Interviewer: The target is a C-type lysozyme inhibitor domain-containing protein from Pseudoalteromonas phenolica.

Its sequence is: MKKLALTLALCLVSITSVQAKVVTCEDKIDSITVQPNNDVWIWFEYEDTAKLKANHSRRYELLGRAYIAMANKETVRFKIDNGELRSTKCHDLDTGFSTLIDIVN

The starting minibinder is: MSRERERERERERERLRFAGRGPSVSTEVIREFLESQKRVLRGEQPKILIVPNPDGSFTIMPLDPKDIPAVQKIIDALERALRERQ

Computed backbone of the complex, before any changes:
């Protein structure tokens, strides 16, 4: 009973886990908007817009890297979580579902 | 042409009037933005413009040299917002 219940609990956690679709994109940053709730919207030149969530553990670091890249007009490589139900394409980012999780360059 | 220019100035004044007044905008964020814009006036990096929006958000964009006069106006608005919070 306990072994079967533990196995079912582990399986249920695995089944109910939402797996993010992560895509790596390259673009320049046109502007950055800091929202009143402290979310950061990053407006890319071609790829549209992604959201850096206020609760991201590296929020301050990534915001600073984004500022500098934007000011220097540098191309960034960045990772986007597009959510479970979205395309893995870079050209269709939207703050409603596209979350910036890392800048890798 | 002067009427269109005056409407643009009115929109900018309205934008600056609401700087830092949103209920969720933290005083710490306003202080960070103020220090950033003061660094820009001193010629320091990163050279960015921080524009307050009427909804309480801030737009951060690369500094164009023609925007330098606006940096001082933004500093004044952020300092006003800090005084109003004390």
């Amino acid at each position: 009973m306990k072994k079967l219940a533990l196995t079912l609990a582990l399986c249920l956690v695995s089944i109910t886990s939402v797996q993010a679709k992560v895509v790596t994109c390259e673009d320049k940053i046109d502007s950055i908007t800091v929202q009143p709730n402290n979310d950061v919207w990053i407006w890319f030149e071609y790829e549209d817009t992604a959201k850096l969530k206020a609760n991201h553990s590296r929020r301050y670091e990534l915001l600073g890297r984004a500022y500098i890249a934007m000011a220097n007009k540098e191309t960034v490589r960045f990772k986007i979580d597009n959510g479970e139900l979205r395309s893995t394409k870079c050209h269709d980012l939207d703050t409603g579902f596209s979350t910036l999780i890392d800048i890798v360059n | 042409m002067s009427r269109e220019r005056e409407r643009e100035r009115e929109r900018e004044r309205e934008r600056l009037r609401f700087a830092g007044r949103g209920p969720s905008v933290s005083t710490e964020v306003i202080r960070e933005f103020l220090e950033s814009q003061k660094r820009v006036l001193r010629g320091e990096q990163p050279k960015i413009l921080i524009v307050p929006n009427p909804d309480g958000s801030f737009t951060i964009m690369p500094l164009d040299p023609k925007d330098i006069p606006a940096v001082q106006k933004i500093i004044d608005a952020l300092e006003r917002a800090l005084r109003e919070r004390q």

Designer: Every structure and outcome here is predicted by computation, not measured.

Interviewer: For binding to the target, is changing the binder's Phe58 to Tyr an upgrade or a downgrade?

Designer: A large predicted upgrade. The starting binder cannot be placed reliably on the target, whereas this variant can, with Tyr58 in its second strand forming a backbone-to-backbone hydrogen bond to the target's Val34. Tyrosine adds only a hydroxyl, which takes no part in that bond, so the contact doesn't explain the size of the gain. This becomes the working design.

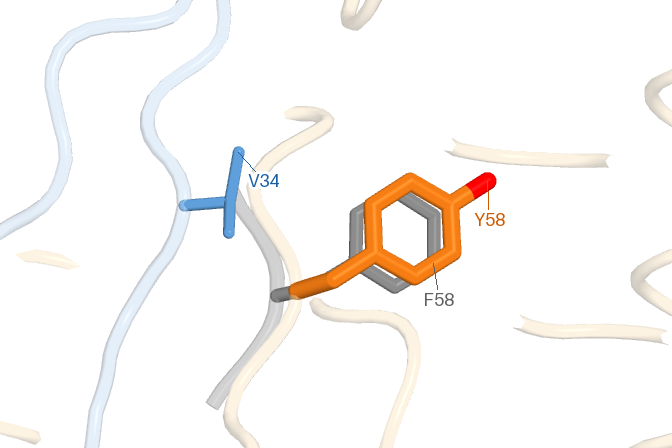
Binder Phe58 to Tyr beside target Val34, with the old side chain gray, the new one orange and the target blue. These views use one predicted model apiece and draw its polar contacts as dashes; the text follows the consensus of the predictions, so the two can differ.

Interviewer: What is the predicted binding consequence of Glu32 to Phe, in the binder's second helix?

Designer: Decline. Glutamate only grazes the target's Tyr60, while phenylalanine rests against the target's Tyr67, and the binder shifts. Pairing two aromatic rings can be favorable, but here it may cost a better fit elsewhere. Glu32 stays.

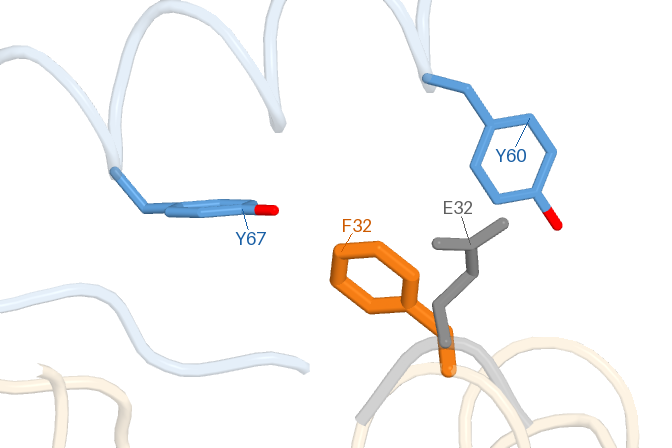
Binder Glu32 to Phe, with target Tyr60 and Tyr67.

Interviewer: Does Glu10 to Tyr, in the binder's first helix, raise binding?

Designer: It doesn't; it sharply lowers predicted binding. Glu10 has no consistent contact with the target, yet with tyrosine there the binder's placement becomes uncertain. No direct contact accounts for that, and the glutamate is kept.

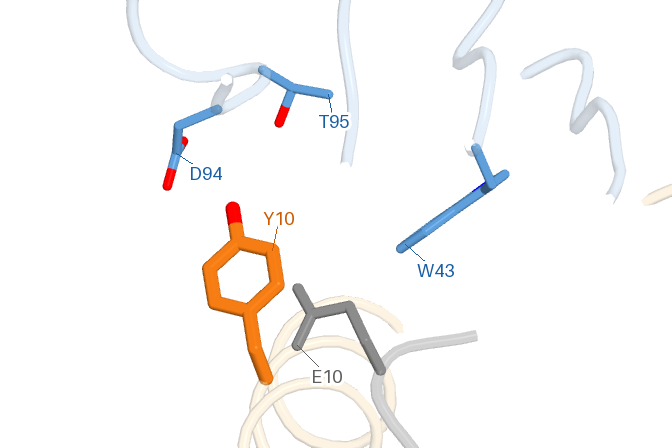
Binder Glu10 to Tyr, overlaid on the earlier pose, with target Trp43, Asp94 and Thr95.

Interviewer: In the same helix, is Glu14 to Met an upgrade or a downgrade?

Designer: A large downgrade, as modelled. Neither side chain touches the target consistently, but the binder shifts. Its Ser24 loses a backbone hydrogen bond to target Asn38, and its Pro46 comes away from target Tyr67. Those losses may explain the drop, though why methionine brings them about is unclear. Glu14 remains.

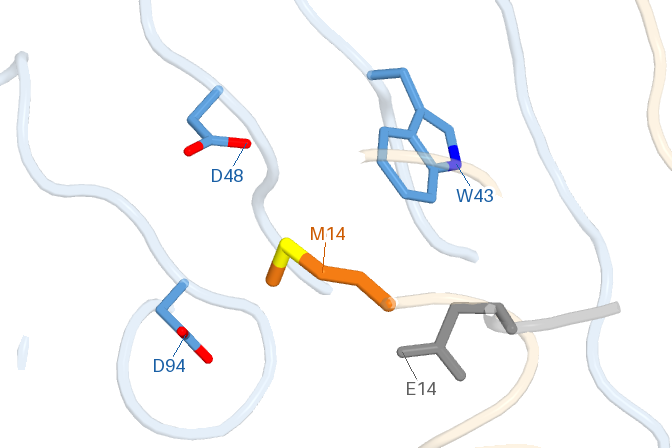
Binder Glu14 to Met, with the old binder overlaid on the new pose, near target Trp43, Asp48 and Asp94.

Interviewer: Give me a verdict on the predicted effect of Ser24 to Pro, in a binder loop.

Designer: Decline, and a steep one. The serine's backbone hydrogen-bonds to the target's Asn38 and to the backbone of the target's Pro36. With proline, only the Asn38 bond survives, and the pose moves. Proline has no backbone amide hydrogen to donate, which probably accounts for the missing bond. Serine is retained.

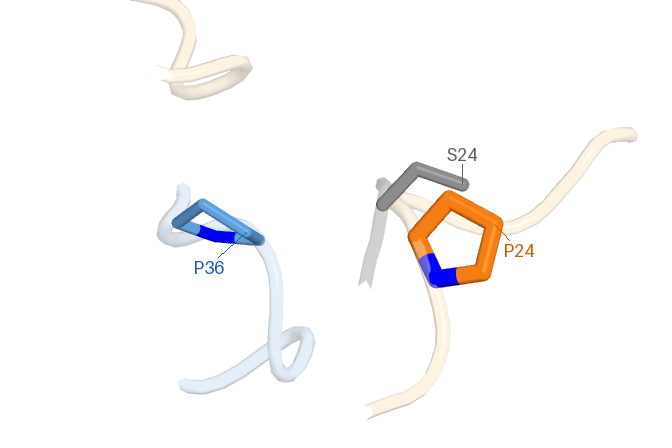
Binder Ser24 to Pro, with target Pro36.

Interviewer: Say whether Val29 to Ile, in the binder's second helix, raises binding.

Designer: It does, in the prediction. Valine sits against the target's Tyr60, while isoleucine, one carbon larger, lightly brushes the target's Val34, Asn38, Arg59 and Leu63. It may fill the space between the target's strand and helix better, although such faint contacts are thin evidence. Ile29 joins Tyr58 in the working design.

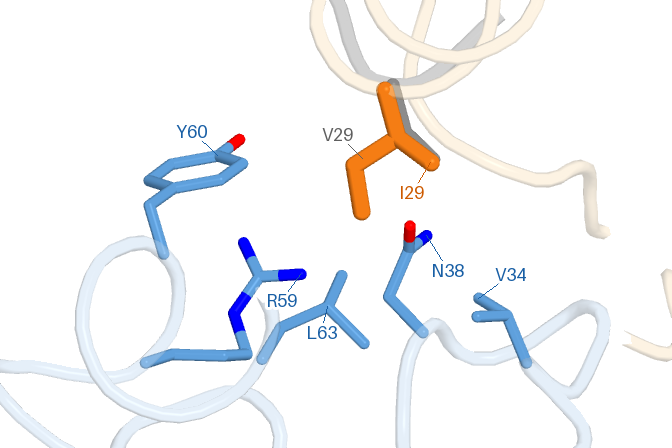
Binder Val29 to Ile, with target Val34, Asn38, Arg59, Tyr60 and Leu63.

Interviewer: Is Ile60 to Arg, in the binder's second strand, an upgrade or a downgrade?

Designer: Neither; it is predicted to be a sideways move. Isoleucine pairs its backbone with target Ile32 and nestles against both that residue and target Tyr67. The arginine variant takes a different pose, with a backbone hydrogen bond from this position to target Asn38. A similar outcome therefore doesn't show that a charge fits the original hydrophobic spot. Ile60 stays.

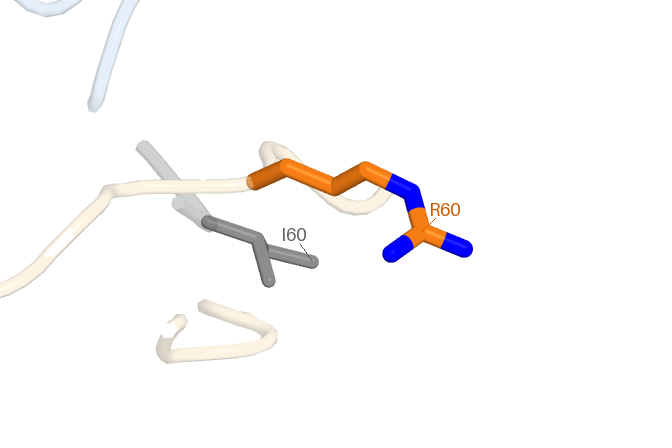
Binder Ile60 to Arg, with the old binder overlaid on the new pose and no target residue near enough to draw.

Interviewer: What verdict describes Ser57 to Gln, in that same strand?

Designer: Decline, with a large loss of predicted binding. Serine lies against the target's Gln35, just beside the binder's backbone pairing at position 58. With glutamine, no dependable pose emerges. A longer side chain may be hard to accommodate where the strands meet, so the working design keeps serine.

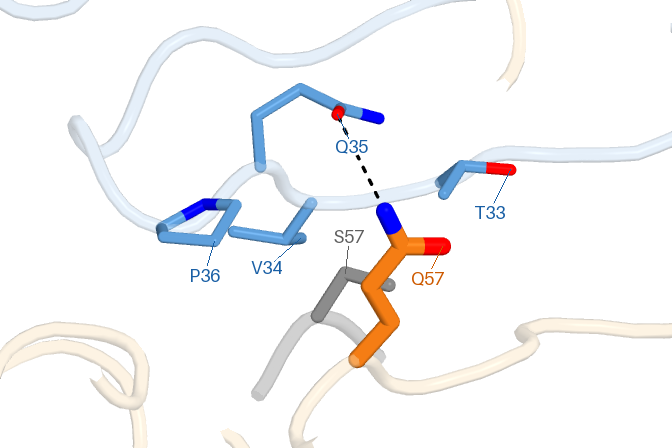
Binder Ser57 to Gln, with target Thr33, Val34, Gln35 and Pro36.

Interviewer: Does Ser36 to Ile, in the binder's second helix, raise binding?

Designer: It does, as computed. Serine makes no lasting contact, but isoleucine reaches the target's Tyr67, and the binder's Ile48 also gains contact with the target's Ala71. Replacing a small polar group with a larger hydrocarbon plausibly extends the hydrophobic surface facing these helical target residues. Ile36 is carried forward with Ile29 and Tyr58.

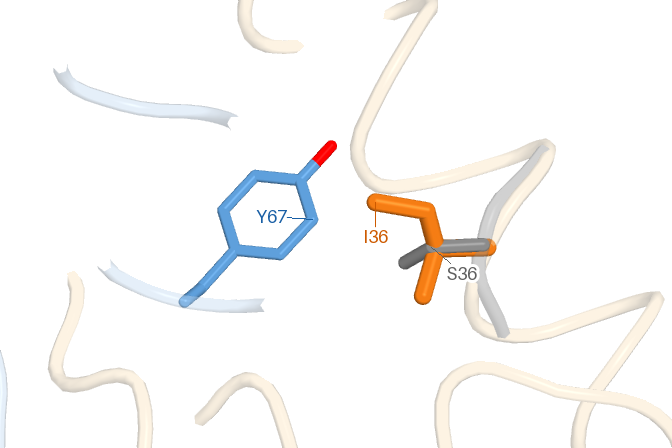
Binder Ser36 to Ile, with target Tyr67.

Interviewer: Is the binder's Tyr58 to Trp an upgrade or a downgrade?

Designer: Neither; predicted binding is about the same. Both residues make the backbone hydrogen bond with target Val34. The larger ring seems to be tolerated without adding anything useful, and tyrosine stays.

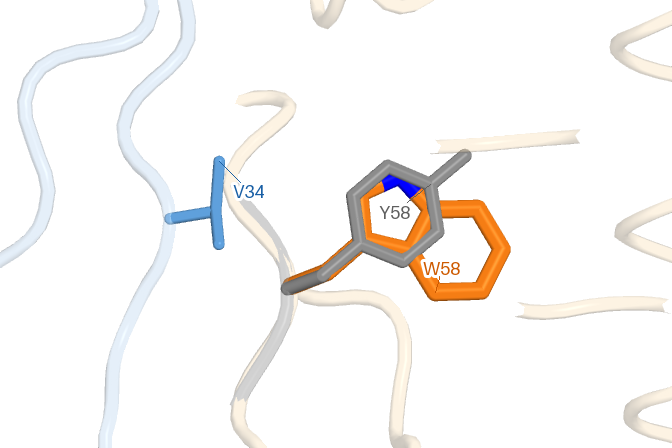
Binder Tyr58 to Trp, with target Val34.

Interviewer: What does Ser24 to Pro do in the current working design?

Designer: Decline, again predicted to be large. This time the backbone bonds to target Pro36 and Asn38 both go, leaving a glancing touch on Pro36. The binder shifts, its Glu32 loses both a hydrogen bond and packing with target Tyr67, and its Pro46 leaves that ring too. The two added isoleucines apparently cannot compensate for the disturbed loop, so Ser24 remains.

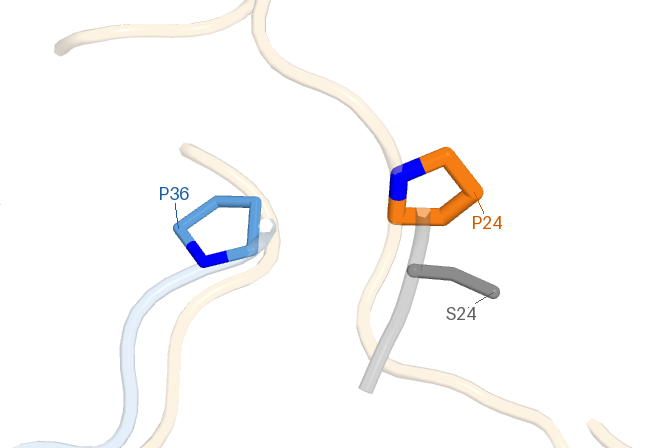
Binder Ser24 to Pro, shown beside target Pro36.

Interviewer: Say whether returning the binder's Tyr58 to Phe raises binding.

Designer: It doesn't; predicted binding is essentially flat. The backbone bond with target Val34 persists. The hydroxyl that made such a difference at the start now looks dispensable, perhaps because the binder's Ile29 and Ile36 help hold the pose. A substitution's value can depend on the sequence around it. The working design keeps Tyr58.

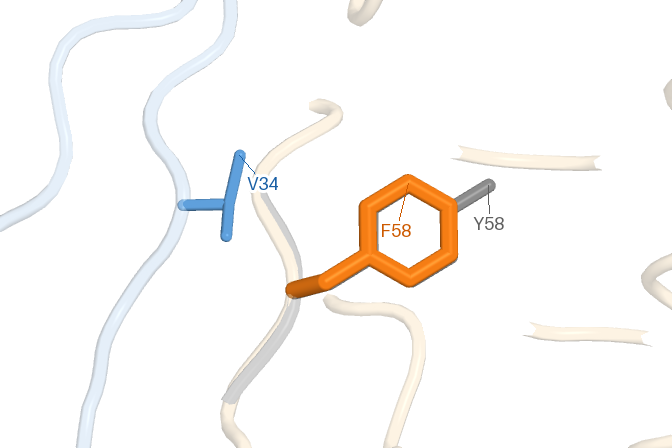
Binder Tyr58 to Phe, with target Val34.

Interviewer: Is Asp55 to Trp, in a binder loop, an upgrade or a downgrade?

Designer: Neither; a sideways move in the prediction. Both residues merely skim target Pro36. As the pose shifts, the binder's Glu14 meets target Trp41 and its Phe18 meets target Pro36 and Asn37, while its Glu32 stops resting on target Tyr67. The gains and the loss may cancel. Asp55 is kept.

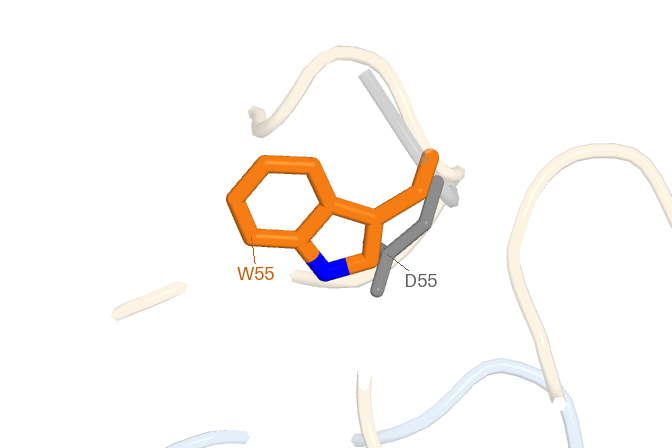
Binder Asp55 to Trp, with no target residue close enough to show.

Interviewer: What is the binding consequence of Glu28 to Ser, in the binder's second helix?

Designer: None to speak of is predicted. Glutamate leans on the target's Tyr60, while the shorter serine has no regular partner. The binder moves, and its Glu32 no longer lies against target Tyr67. That suggests neither packing contact is essential, but with nothing gained, Glu28 stays.

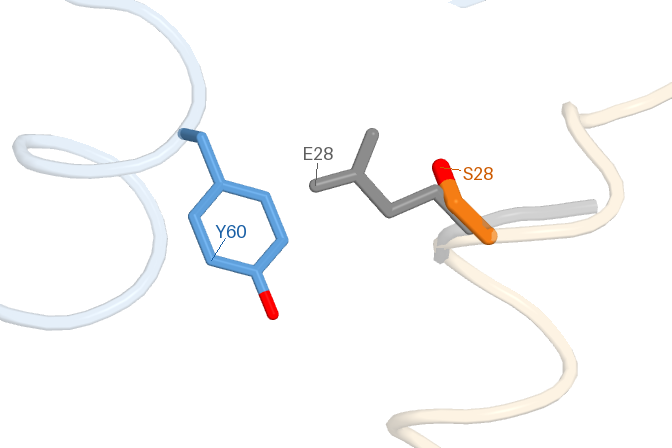
Binder Glu28 to Ser, with target Tyr60.

Interviewer: Does Pro46 to Ala, in a binder loop, raise binding?

Designer: It doesn't; it is expected to lower it. Proline sits against the target's Tyr67, and alanine fails to maintain any target contact. Proline rings often fit well on aromatic faces and also stiffen loops, so either property could matter here. Pro46 is retained.

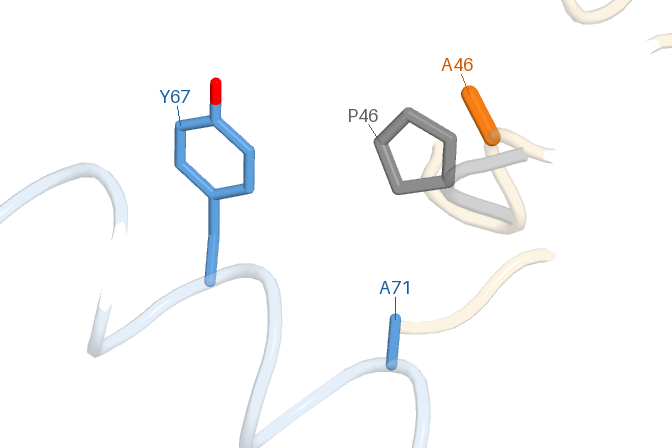
Binder Pro46 to Ala, with target Tyr67 and Ala71.

Interviewer: Is the binder's Tyr58 to Thr an upgrade or a downgrade?

Designer: A large predicted downgrade. Tyrosine pairs with the backbone of target Val34, whereas the threonine variant has no trustworthy placement. Threonine generally suits strands, so that preference alone seems insufficient. Since phenylalanine and tryptophan both serve in this working design, side-chain bulk probably matters. Tyr58 stays.

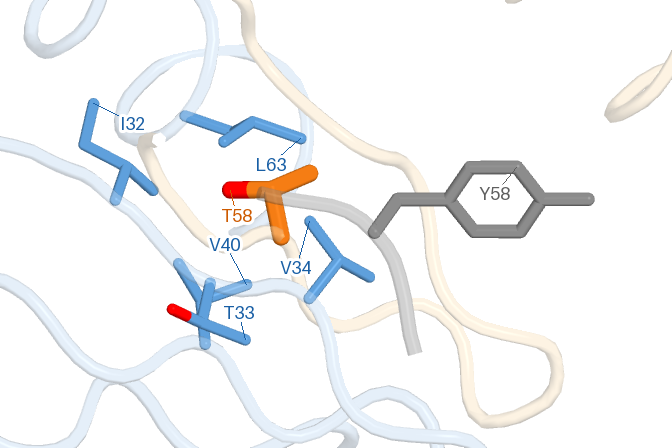
Binder Tyr58 to Thr, overlaid on the earlier pose, with target Ile32, Thr33, Val34, Val40 and Leu63.

Interviewer: Describe the predicted effect of the binder's Ser24 to Leu.

Designer: None, or nearly so. Leucine preserves both of serine's backbone hydrogen bonds, to target Pro36 and Asn38. Set beside the proline variants, this suggests that the position depends on its backbone much more than on its side chain. The working design keeps serine.

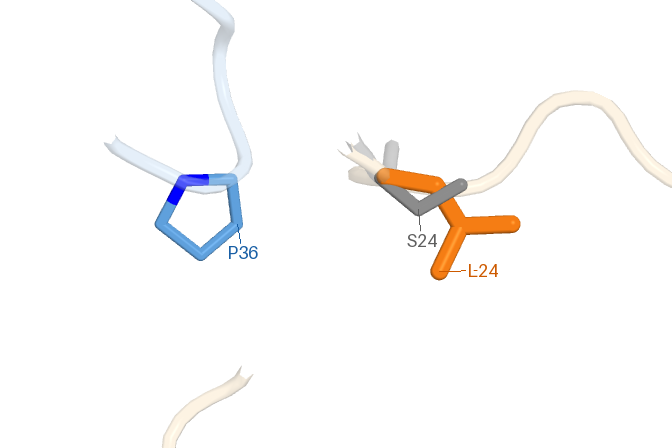
Binder Ser24 to Leu, with target Pro36.

Interviewer: Say whether the binder's Tyr58 to Ile raises binding.

Designer: It doesn't; it lowers modelled binding. The backbone bond with target Val34 holds, and the binder's Thr59 gains a hydrogen bond to target Thr33, but its Ser24 loses the bonds to target Pro36 and Asn38. Isoleucine's hydrophobic bulk may replace an aromatic ring better than threonine does, though only partly. Tyrosine remains.

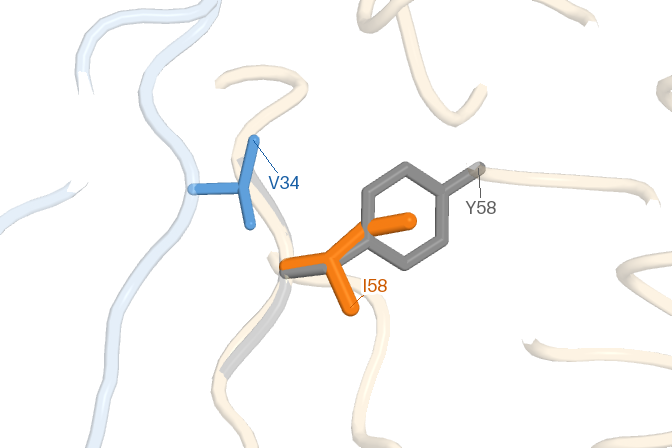
Binder Tyr58 to Ile, with target Val34.

Interviewer: Is the binder's Ser57 to Glu an upgrade or a downgrade?

Designer: A predicted downgrade. Serine contacts target Gln35, and glutamate reaches target Thr33 as well, so the contacts alone don't explain the loss. Glutamine also fares poorly here, which points to length more than charge as the likely problem. Ser57 stays.

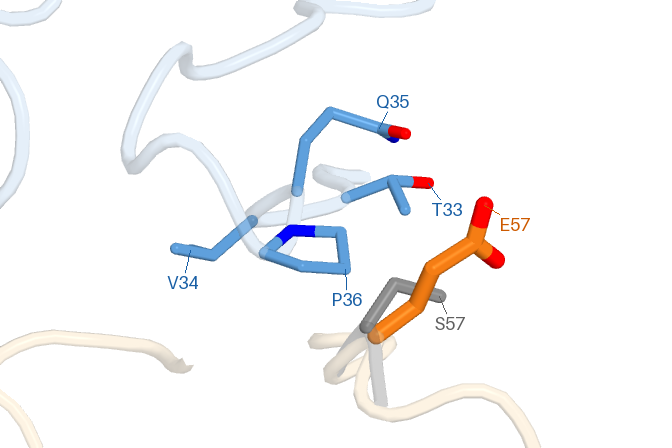
Binder Ser57 to Glu, with target Thr33, Val34, Gln35 and Pro36.

Interviewer: Which design comes out best overall?

Designer: The one carrying Phe58 to Tyr, Val29 to Ile and Ser36 to Ile. It is predicted to bind far better than the start, and its interface is modelled with confidence.

Its sequence is: MSRERERERERERERLRFAGRGPSVSTEIIREFLEIQKRVLRGEQPKILIVPNPDGSYTIMPLDPKDIPAVQKIIDALERALRERQ

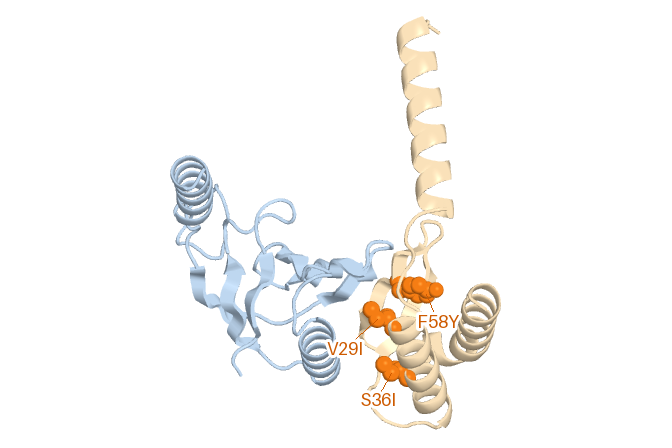
The final complex, with the target pale blue, the binder pale orange and the side chains that differ from the start as orange spheres.

Interviewer: What does this target want from a binder?

Designer: The predictions favor backbone pairing along the target's strand, with binder Tyr58 bonded to target Val34 and binder Ile60 to target Ile32. The binder's Ser24 continues the bonding to target Pro36 and Asn38, while its Val25 and Phe33 cover target Val34. On the binder, position 58 does best with an aromatic ring, 57 with a small residue like serine, and 24 with a free backbone amide, which either serine or leucine supplies.

They also favor hydrophobic cover for the target's helical surface. Target Tyr67 is surrounded by the binder's Ile36, Pro46, Ile48 and Ile60, with a hydrogen bond from its Glu32. Binder Ile48 also meets target Met70 and Ala71, and binder Pro62 shares that methionine. In the final model, target Tyr60 rests against the binder's Ile29 and its replaceable Glu28, and hydrogen-bonds to its Ser26.

In the binder, the predictions argue against proline at 24, glutamine or glutamate at 57, threonine or isoleucine at 58, phenylalanine at 32 and alanine at 46. They also disfavor tyrosine at 10 and methionine at 14, so a position with no consistent target contact is not necessarily free to change.